# Antibody recognition of a mixed polar and nonpolar site on a HAD family hydrolase

A surface that mixes nonpolar side chains with charges of both signs poses a double problem: a binder must cover the former while compensating any polar group it removes from water. Here an antibody Fv faces such a site on a HAD family hydrolase from an Acidobacteriota bacterium. All structures and outcomes are computed rather than measured.

Target sequence, possibly a single domain: MNKSPLKLVAFDVGHTLIDESIDASTFVPPVLLMPGVREVLPQIRLPMAAWSNTKSAHEAEVRKLLAAADIGQFFTWVVTSIDAGYRKPHPGFFQFALQECGISEGEVLFVGNQLNTDICGGVQCGIQTVWLSSEAYRSPEDTLGTVSPDFVIDSLAELPALVRRLQDLRRELHSSD

Starting Fv: VH: EVQLQQSGAELVKPGASVKLSCTASGFTYTSDSLHWVKQRPEKGLEWIGRIYLSNGNTKYDPKFQDKATITADTSSNTAYLQLSSLTSEDTAVYYCAGKRLVAFAYWGQGTTLTVSS VL: DIQMTQSPASLSASVGETVTITCRASGNIKRALAWYQQKQGKSPQLLVYNAELLADGVPSRFSGSGSGTQYSLKINSLQPEDFGSYYCQHGFNYPFTFGGGTKLEIK

Predicted structure:
């Protein structure tokens, strides 16, 4: 069991927070949120970060997108693959993201929809992962054979309770050490 | 617990260069950034820049970009701050600090640099 | 670059009083705000991070609050060990910057 206190919740952006069925790169309203995002983010009582693979967007562009979706206020950090110099699942992305957020791998919970990038990369770097498994978010490229997320949820609505449970459990384990 | 030990006080003449050091113990990979902060009584605290010990990646405040060079020796967990073309404006206490989340959670004891003719 | 404006620059108070120190950022820093205490001749010590979270070992009489561009540090029931200098700092984007400081003196 991970004994480190949970200090950060990190999110993938595409099809985890933002519904990419409309090209959001234009920043033209409406920017569509995935189901439950608006209701869930205020319930997370930890600092939050966005960890995103992008084709060319840097932090500033992703922050504009999150602001257009009216959720920018929740994200202290925005880390992009362009700024990191590596794309998920490459460990270089996660190493850069941990450095920028000032935390260790045992202190973050990473929520994503993509098994072959988010979950694979997180698991290989020792980061606890939550896979958002709804069929609507499943990538055709997902490979299930060798990657086990730490948690599976069908809806973001399950996330606040999961975070609270992990915070309580790790606090108890950390203090007993 | 992370501990940061800095090199001793320096007295140097204008125009010279100096290299200050900061050695981390108890430091882990994922919290491996070392930051340098300048303090003068009339100017308060000024962030100079940081280095990641794992890969040598640096960032600087633009106003220090031509004054300061930050380097590291990963084998000894030591970061260095080199200050060039010293003037009286460089007289200050210099701290190294370790960042956790948005904040500097660990601080060295400080190194006093005096630039005097 | 984001500038931090801290007030007041100095403050006199008695043991047992409650004081508030404020910081204003020139841009939204998304709660990436820390507070430090510095005693004369010593290194700064972290009190609060992410605007409201207390660092380990910091007494509960300290509290931080704020969002966007406006942040505050409140010290309830001042103790003799609370006198010294206080600084805010943003950790939102490079370069990181500090407020000008508040010297808290015993009245």
């Amino acid at each position: 069991m991970n004994k480190s206190p949970l200090k950060l919740v990190a999110f993938d952006v595409g099809h985890t927070l933002i519904d990419e069925s409309i090209d959001a790169s234009t920043f033209v309203p409406p920017v569509l949120l995935m189901p439950g995002v608006r209701e869930v983010l205020p319930q997370i009582r930890l600092p939050m970060a966005a960890w995103s693979n992008t084709k060319s967007a840097h932090e500033a562009e992703v922050r504009k997108l999150l602001a257009a979706a009216d959720i920018g206020q929740f994200f202290t950090w925005v880390v992009t693959s362009i700024d990191a110099g590596y794309r998920k699942p490459h460990p270089g992305f996660f190493q850069f993201a941990l450095q920028e957020c000032g935390i260790s791998e045992g202190e973050v919970l990473f929520v994503g929809n993509q098994l072959n990038t988010d979950i694979c990369g997180g698991v290989q770097c020792g980061i606890q992962t939550v896979w958002l498994s709804s069929e609507a978010y499943r990538s055709p490229e997902d490979t299930l054979g060798t990657v086990s997320p730490d948690f599976v949820i069908d809806s973001l609505a399950e996330l606040p309770a999961l975070v609270r449970r992990l915070q309580d459990l790790r606090r108890e384990l950390h203090s007993s050490d | 617990e992370v501990q940061l030990q800095q090199s001793g006080a320096e007295l140097v003449k204008p125009g010279a260069s100096v290299k200050l050091s900061c050695t981390a113990s108890g430091f882990t990979y994922t919290s491996d950034s070392l930051h340098w902060v300048k303090q003068r009584p009339e100017k308060g605290l000024e962030w100079i820049g940081r280095i990641y010990l794992s890969n040598g990646n640096t960032k600087y405040d633009p106003k220090f970009q031509d004054k300061a060079t930050i380097t590291a020796d990963t084998s000894s967990n030591t970061a260095y701050l080199q200050l060039s073309s010293l003037t009286s404006e460089d007289t200050a206490v210099y701290y190294c600090a370790g960042k956790r989340l948005v904040a500097f959670a660990y601080w060295g004891q400080g190194t006093t640099l005096t630039v005097s003719s | 670059d984001i500038q931090m404006t801290q007030s007041p620059a100095s403050l006199s108070a008695s043991v047992g009083e409650t004081v508030t120190i404020t910081c204003r950022a020139s841009g939204n820093i998304k709660r990436a705000l820390a507070w430090y205490q510095q005693k004369q001749g010593k290194s700064p010590q972290l009190l609060v991070y992410n605007a409201e979270l207390l660092a380990d070992g910091v007494p509960s009489r300290f509290s931080g609050s704020g969002s966007g561009t406006q942040y505050s540090l409140k010290i309830n029931s001042l103790q003799p060990e609370d006198f010294g200098s206080y600084y805010c700092q943003h950790g939102f984007n490079y370069p990181f910057t500090f407020g000008g400081g508040t010297k808290l003196e015993i009245k």

Numbering is sequential along each chain, and residues without a chain label belong to the target. Each variant is built on and compared with the template, the best design so far.

## Heavy-chain Ser54Asn + Leu101Ile with light-chain Arg31Pro

Introducing these mutations leaves predicted affinity about unchanged, and the starting design remains the template. Heavy-chain Asn54 keeps serine's hydrogen bond to Gln99 and adds one to Gln95. Heavy-chain Ile101 still lies against Trp77 and Ile103 but loses the backbone bond to Cys101. Neither residue at light-chain position 31 makes steady contact.

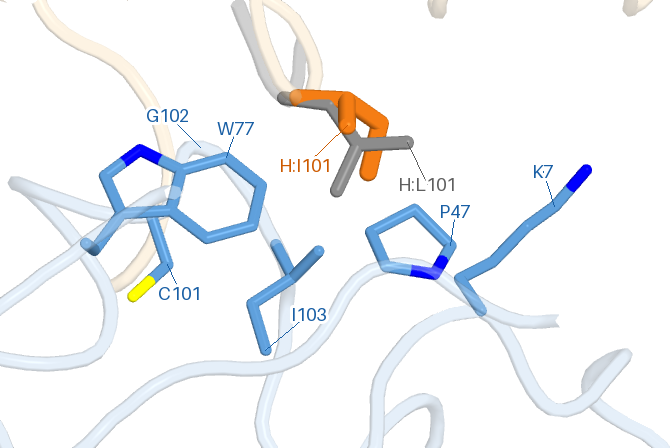
Heavy-chain Leu101Ile near Trp77, Cys101 and Ile103, with the old side chain gray, the new one orange and target residues blue. Here and below, any dashes link polar atoms that lie close in one sampled model; the text follows the consensus of the predictions, so the two can differ.

## Light-chain Lys30Gly + Arg31Pro + Phe92Tyr

With these mutations, modelled binding is stronger, and all three enter the template. Light-chain Gly30 surrenders lysine's contacts with Gly72 and Thr76, merely grazing Gln73, while light-chain Pro31 now settles against Phe75 and Thr76. Light-chain Tyr92 keeps its contact with Arg63 and adds a backbone hydrogen bond, and light-chain Asn50 gains a bond to Thr76. Since proline made no steady contact before, flexible glycine may help seat it.

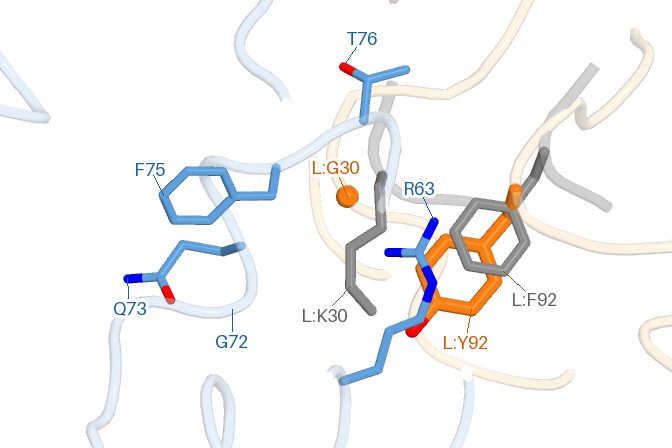
Light-chain Lys30Gly + Phe92Tyr near Arg63, Gln73 and Thr76.

## Heavy-chain Leu101Ile + Val102Ile with light-chain Gly91Thr

In this variant, the predicted association is far weaker than in the template, and no reliable pose emerges. The original heavy-chain pair covers Thr76, Trp77 and Ile103, whereas light-chain Gly91 has no steady partner. Adjacent β-branched isoleucines may fit poorly, but no mutation is isolated.

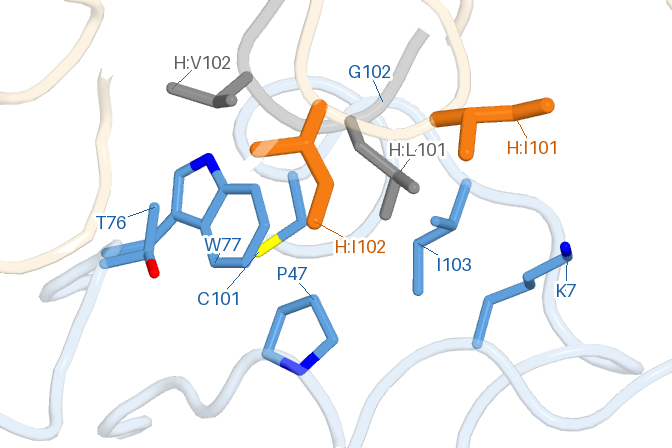
Heavy-chain Leu101Ile + Val102Ile, laid onto the template's pose, near Thr76, Trp77 and Ile103.

## Heavy-chain Ser54Asn + Leu101Ile with light-chain Gly91Thr

Predicted affinity is severely compromised. Heavy-chain Asn54 still bonds to Gln99, heavy-chain Ile101 retains leucine's contacts while adding Lys7 and Pro47, and light-chain Thr91 brushes Thr76. These contacts do not explain the decline.

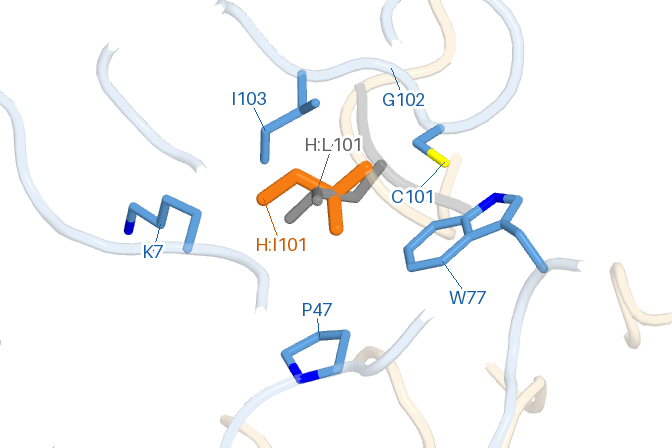
Heavy-chain Leu101Ile near Lys7, Pro47, Trp77 and Ile103.

## Heavy-chain Tyr52Leu + Ser54His with light-chain Asn50Trp

Introducing this set sharply lowers predicted affinity and leaves the pose uncertain. In the template, heavy-chain Tyr52 rests against Phe96 and Gln99 and hydrogen-bonds to Glu100, a bond leucine's side chain cannot make. Bulky rings also replace the small polar partners of Gln99 and Thr76.

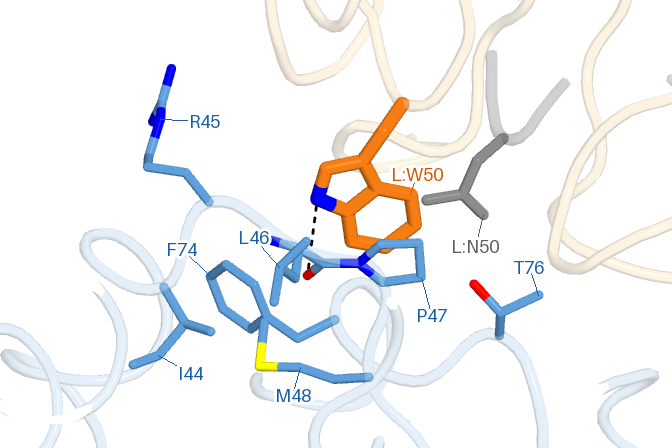
Light-chain Asn50Trp near Pro47, Phe74 and Thr76.

## Heavy-chain Lys99Phe + Val102Ile with light-chain Gly91Thr

With this combination, computed binding is stronger, and all three mutations are carried forward. Heavy-chain Phe99 gives up lysine's hydrogen bond to the Glu100 backbone and only skims the surface. Heavy-chain Ile102 keeps valine's contacts with Thr76 and Trp77 and adds Cys101, whose backbone now bonds to both heavy-chain Leu101 and Ile102. Light-chain Thr91 grazes Thr76 and Trp77. Better backbone pairing may underlie the gain, although Val102Ile and Gly91Thr both appeared in a much poorer variant, so context evidently matters.

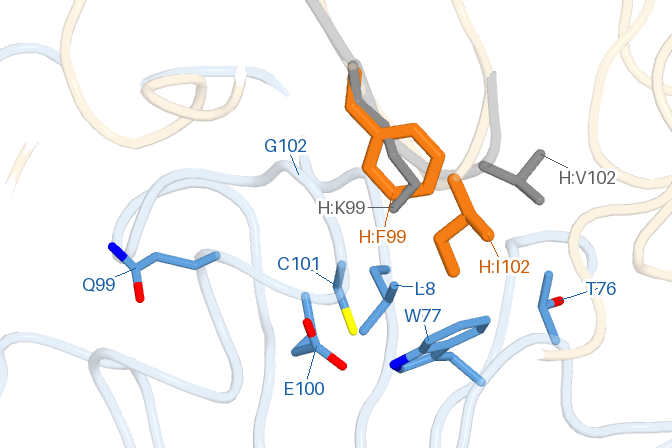
Heavy-chain Lys99Phe + Val102Ile near Trp77, Glu100 and Cys101.

## Light-chain Pro31Phe + Tyr49Ile + Tyr92Gly

In this variant, the modelled interaction is much weaker than in the template. Light-chain Phe31 abandons proline's site on Phe74, Phe75 and Thr76 for Arg45, Leu46 and Pro47. Light-chain position 49 moves from Pro47 to Lys7, and light-chain position 92 from Arg63 to Trp77. The Fv apparently shifts, losing its backbone bonds to Cys101.

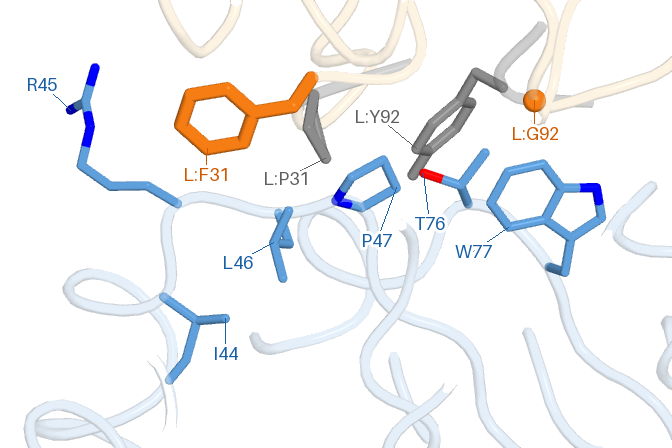
Light-chain Pro31Phe + Tyr92Gly, with the template laid onto the new pose, near Arg45, Pro47 and Trp77.

## Heavy-chain Ser31Lys + Tyr52Arg with light-chain Pro31Gln

Predicted affinity is heavily compromised, with no dependable pose. Arginine might pair with Glu100, but lacks the ring that heavy-chain Tyr52 sets against Phe96. Long polar side chains also replace light-chain Pro31 beside Phe75 and heavy-chain Ser31 near Gly102.

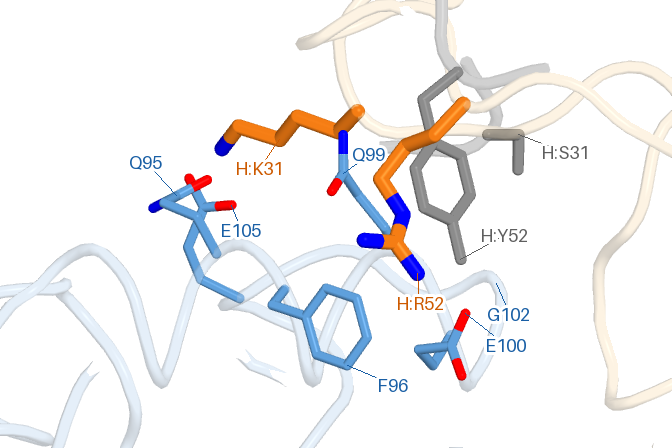
Heavy-chain Ser31Lys + Tyr52Arg, laid onto the template's pose, near Phe96, Glu100 and Gly102.

## Heavy-chain Tyr52Met + Ser54Ala with light-chain Gly30Ser

Introducing these mutations greatly lowers expected affinity, leaving the placement unresolved. The heavy-chain changes remove the hydroxyls that serve Glu100 and Gln99, a plausible cause. Serine may also restrict the light-chain loop near Gln73.

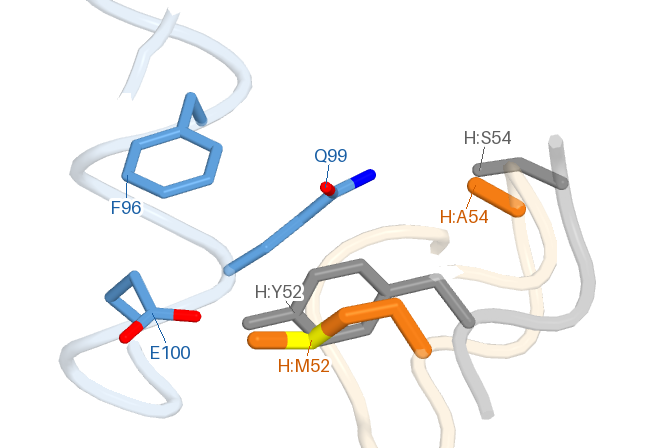
Heavy-chain Tyr52Met + Ser54Ala near Phe96, Gln99 and Glu100.

## Heavy-chain Ser31His + Arg100Lys with light-chain Pro31Val

With these changes, predicted binding is far weaker and the pose doubtful. Lysine preserves the charge of heavy-chain Arg100, but perhaps not its salt-bridge geometry with Glu107. Histidine adds bulk near Gly102, and valine lacks proline's backbone constraint beside Phe75.

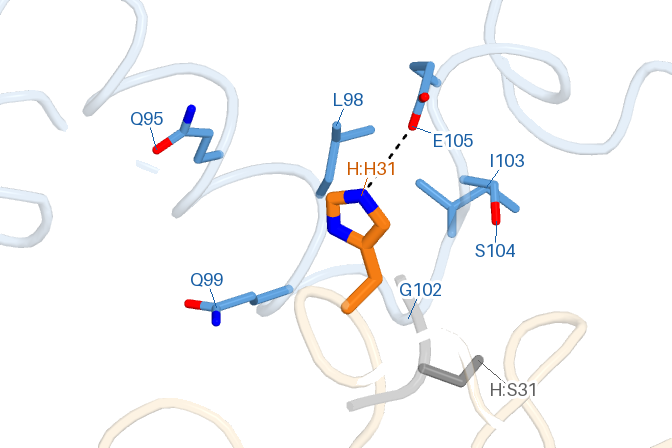
Heavy-chain Ser31His near Gln99, Gly102 and Ser104.

## Heavy-chain Thr30Ile with light-chain Gly30Thr + Tyr49Leu

In this variant, the computed association is much weaker than in the template. Heavy-chain Ile30 loses threonine's contact with Ile103, and light-chain Leu49 loses tyrosine's slight contact with Pro47. Light-chain Thr30 engages Gln73 more fully while light-chain Ala32 leaves Thr76, suggesting a displaced loop.

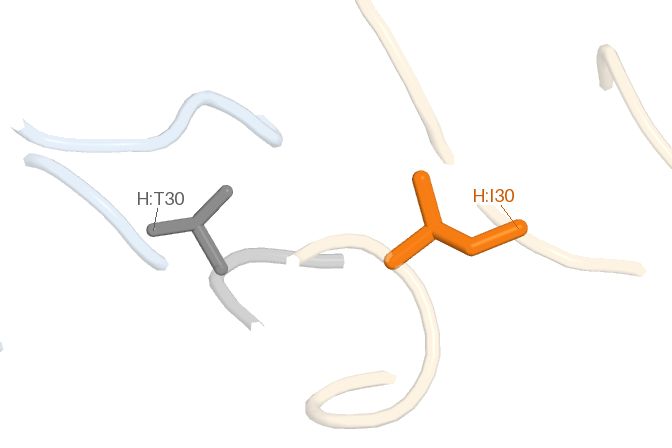
Heavy-chain Thr30Ile, with the template laid onto the new pose and no target residue close enough to draw.

## Heavy-chain Leu101Asp with light-chain Thr91Leu + Tyr92Arg

Modelled affinity is severely compromised. Heavy-chain Asp101 forms a salt bridge with Lys7 but approaches like-charged Glu107 and loses leucine's contact with Ile103. Light-chain Arg92 similarly confronts Arg63, without tyrosine's backbone bond, while light-chain Leu91 only brushes Trp77. Repulsion and lost backbone pairing with Cys101 probably outweigh the new bridge.

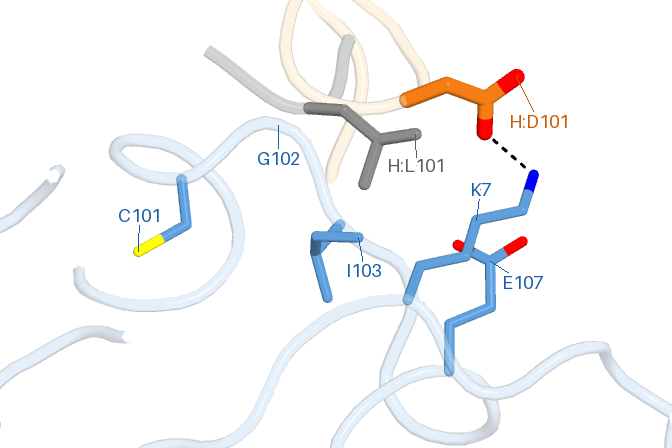
Heavy-chain Leu101Asp near Lys7, Ile103 and Glu107.

## Heavy-chain Thr30Val + Asp32Asn with light-chain Tyr94Leu

Introducing this set lowers predicted affinity. Heavy-chain Val30 trades Ile103 for Leu98, and heavy-chain Asn32 loses aspartate's hydrogen bond to Gln99. Light-chain Leu94 retains neither tyrosine's contact with Trp77 nor its bond to Glu100. The missing polar interactions are a likely cause.

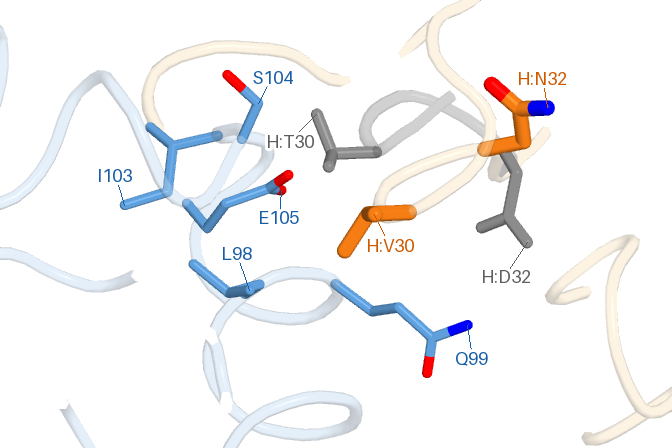
Heavy-chain Thr30Val + Asp32Asn near Leu98, Gln99 and Ile103.

## Heavy-chain Phe99Lys with light-chain Ala32Val + Asn93Asp

With these mutations, computed binding is far weaker and no credible pose remains. Heavy-chain Lys99 was compatible with earlier poses, which casts suspicion on the light-chain changes. Valine may crowd Thr76 where alanine fits, and aspartate may repel Glu59, which asparagine grazes.

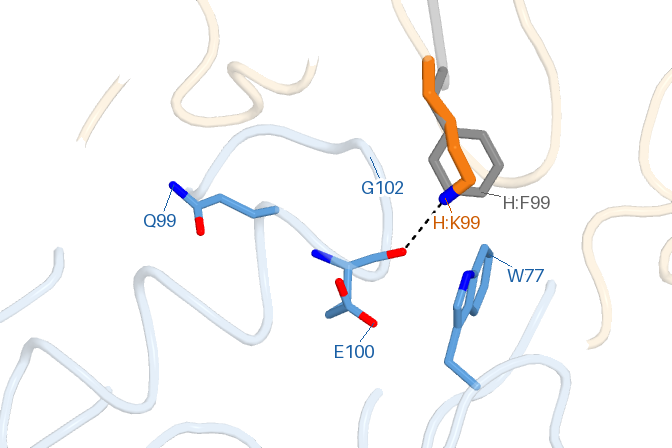
Heavy-chain Phe99Lys near Trp77, Gln99 and Glu100.

## Heavy-chain Ser31Arg + Arg100Asn with light-chain Tyr94Trp

In this variant, the predicted interaction is much weaker than in the template, and its geometry uncertain. Asparagine cannot form a salt bridge with Glu107, tryptophan lacks tyrosine's hydroxyl for Glu100, and arginine adds bulk near Gly102. Any of these could contribute.

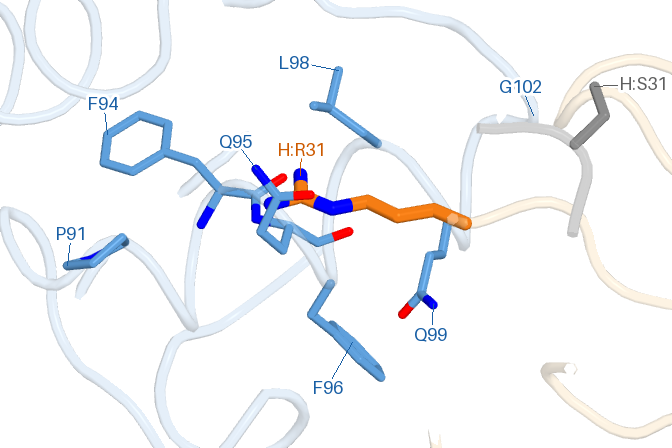
Heavy-chain Ser31Arg, laid onto the template's pose, near Gln95, Gln99 and Gly102.

## Heavy-chain Arg50Lys + Tyr52Pro with light-chain Tyr92Ser

Expected affinity is greatly compromised, without a trustworthy pose. The heavy-chain mutations alter both the salt-bridge partner and a hydrogen-bond donor of Glu100, while serine removes the light-chain ring lying against Arg63.

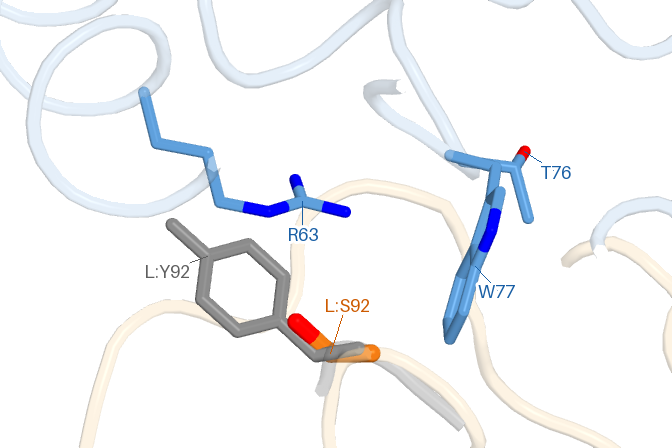
Light-chain Tyr92Ser near Arg63, Thr76 and Trp77.

## The resulting design and the demands of the site

The best design combines heavy-chain Lys99Phe + Val102Ile with light-chain Lys30Gly + Arg31Pro + Gly91Thr + Phe92Tyr. It is predicted to bind far better than the starting Fv, with a confidently modelled interface.

Final Fv: VH: EVQLQQSGAELVKPGASVKLSCTASGFTYTSDSLHWVKQRPEKGLEWIGRIYLSNGNTKYDPKFQDKATITADTSSNTAYLQLSSLTSEDTAVYYCAGFRLIAFAYWGQGTTLTVSS VL: DIQMTQSPASLSASVGETVTITCRASGNIGPALAWYQQKQGKSPQLLVYNAELLADGVPSRFSGSGSGTQYSLKINSLQPEDFGSYYCQHTYNYPFTFGGGTKLEIK

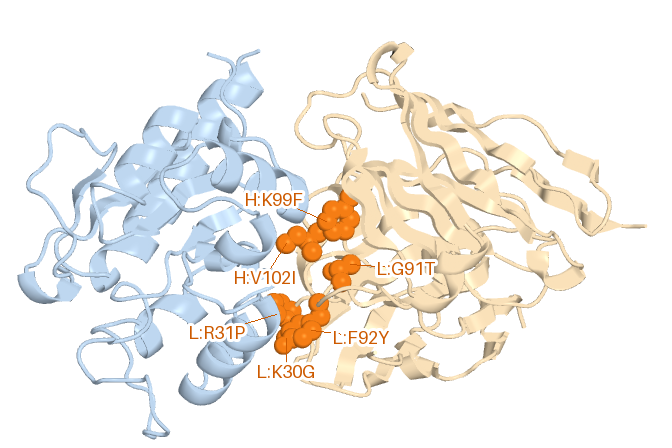
The final complex, with the target pale blue, the binder pale orange and side chains that differ from the start as orange spheres.

Because mutations arrive in groups, individual preferences remain inferences. The predictions favor a nonpolar center, with heavy-chain Leu101 and Ile102 covering Ile103, Thr76 and Trp77 and pairing with the backbone of Cys101 and Gly102. Around it, they favor heavy-chain arginines at 50 and 100 for Glu100 and Glu107, and heavy-chain Asp32 and Ser54 for Gln99. Tyrosines at heavy-chain 52 and light-chain 94 combine ring contact with hydrogen bonds to Glu100; every variant replacing heavy-chain Tyr52 loses a reliable pose.

On the light-chain side, the models favor compact Gly30, Pro31 and Ala32 along the target's Gln73 to Thr76 stretch, and an uncharged aromatic at 92 against Arg63. They disfavor like charges near Arg63 or Glu107, bulk at heavy-chain position 31, and the removal of hydrogen-bond partners from Gln99 and Glu100 side chains.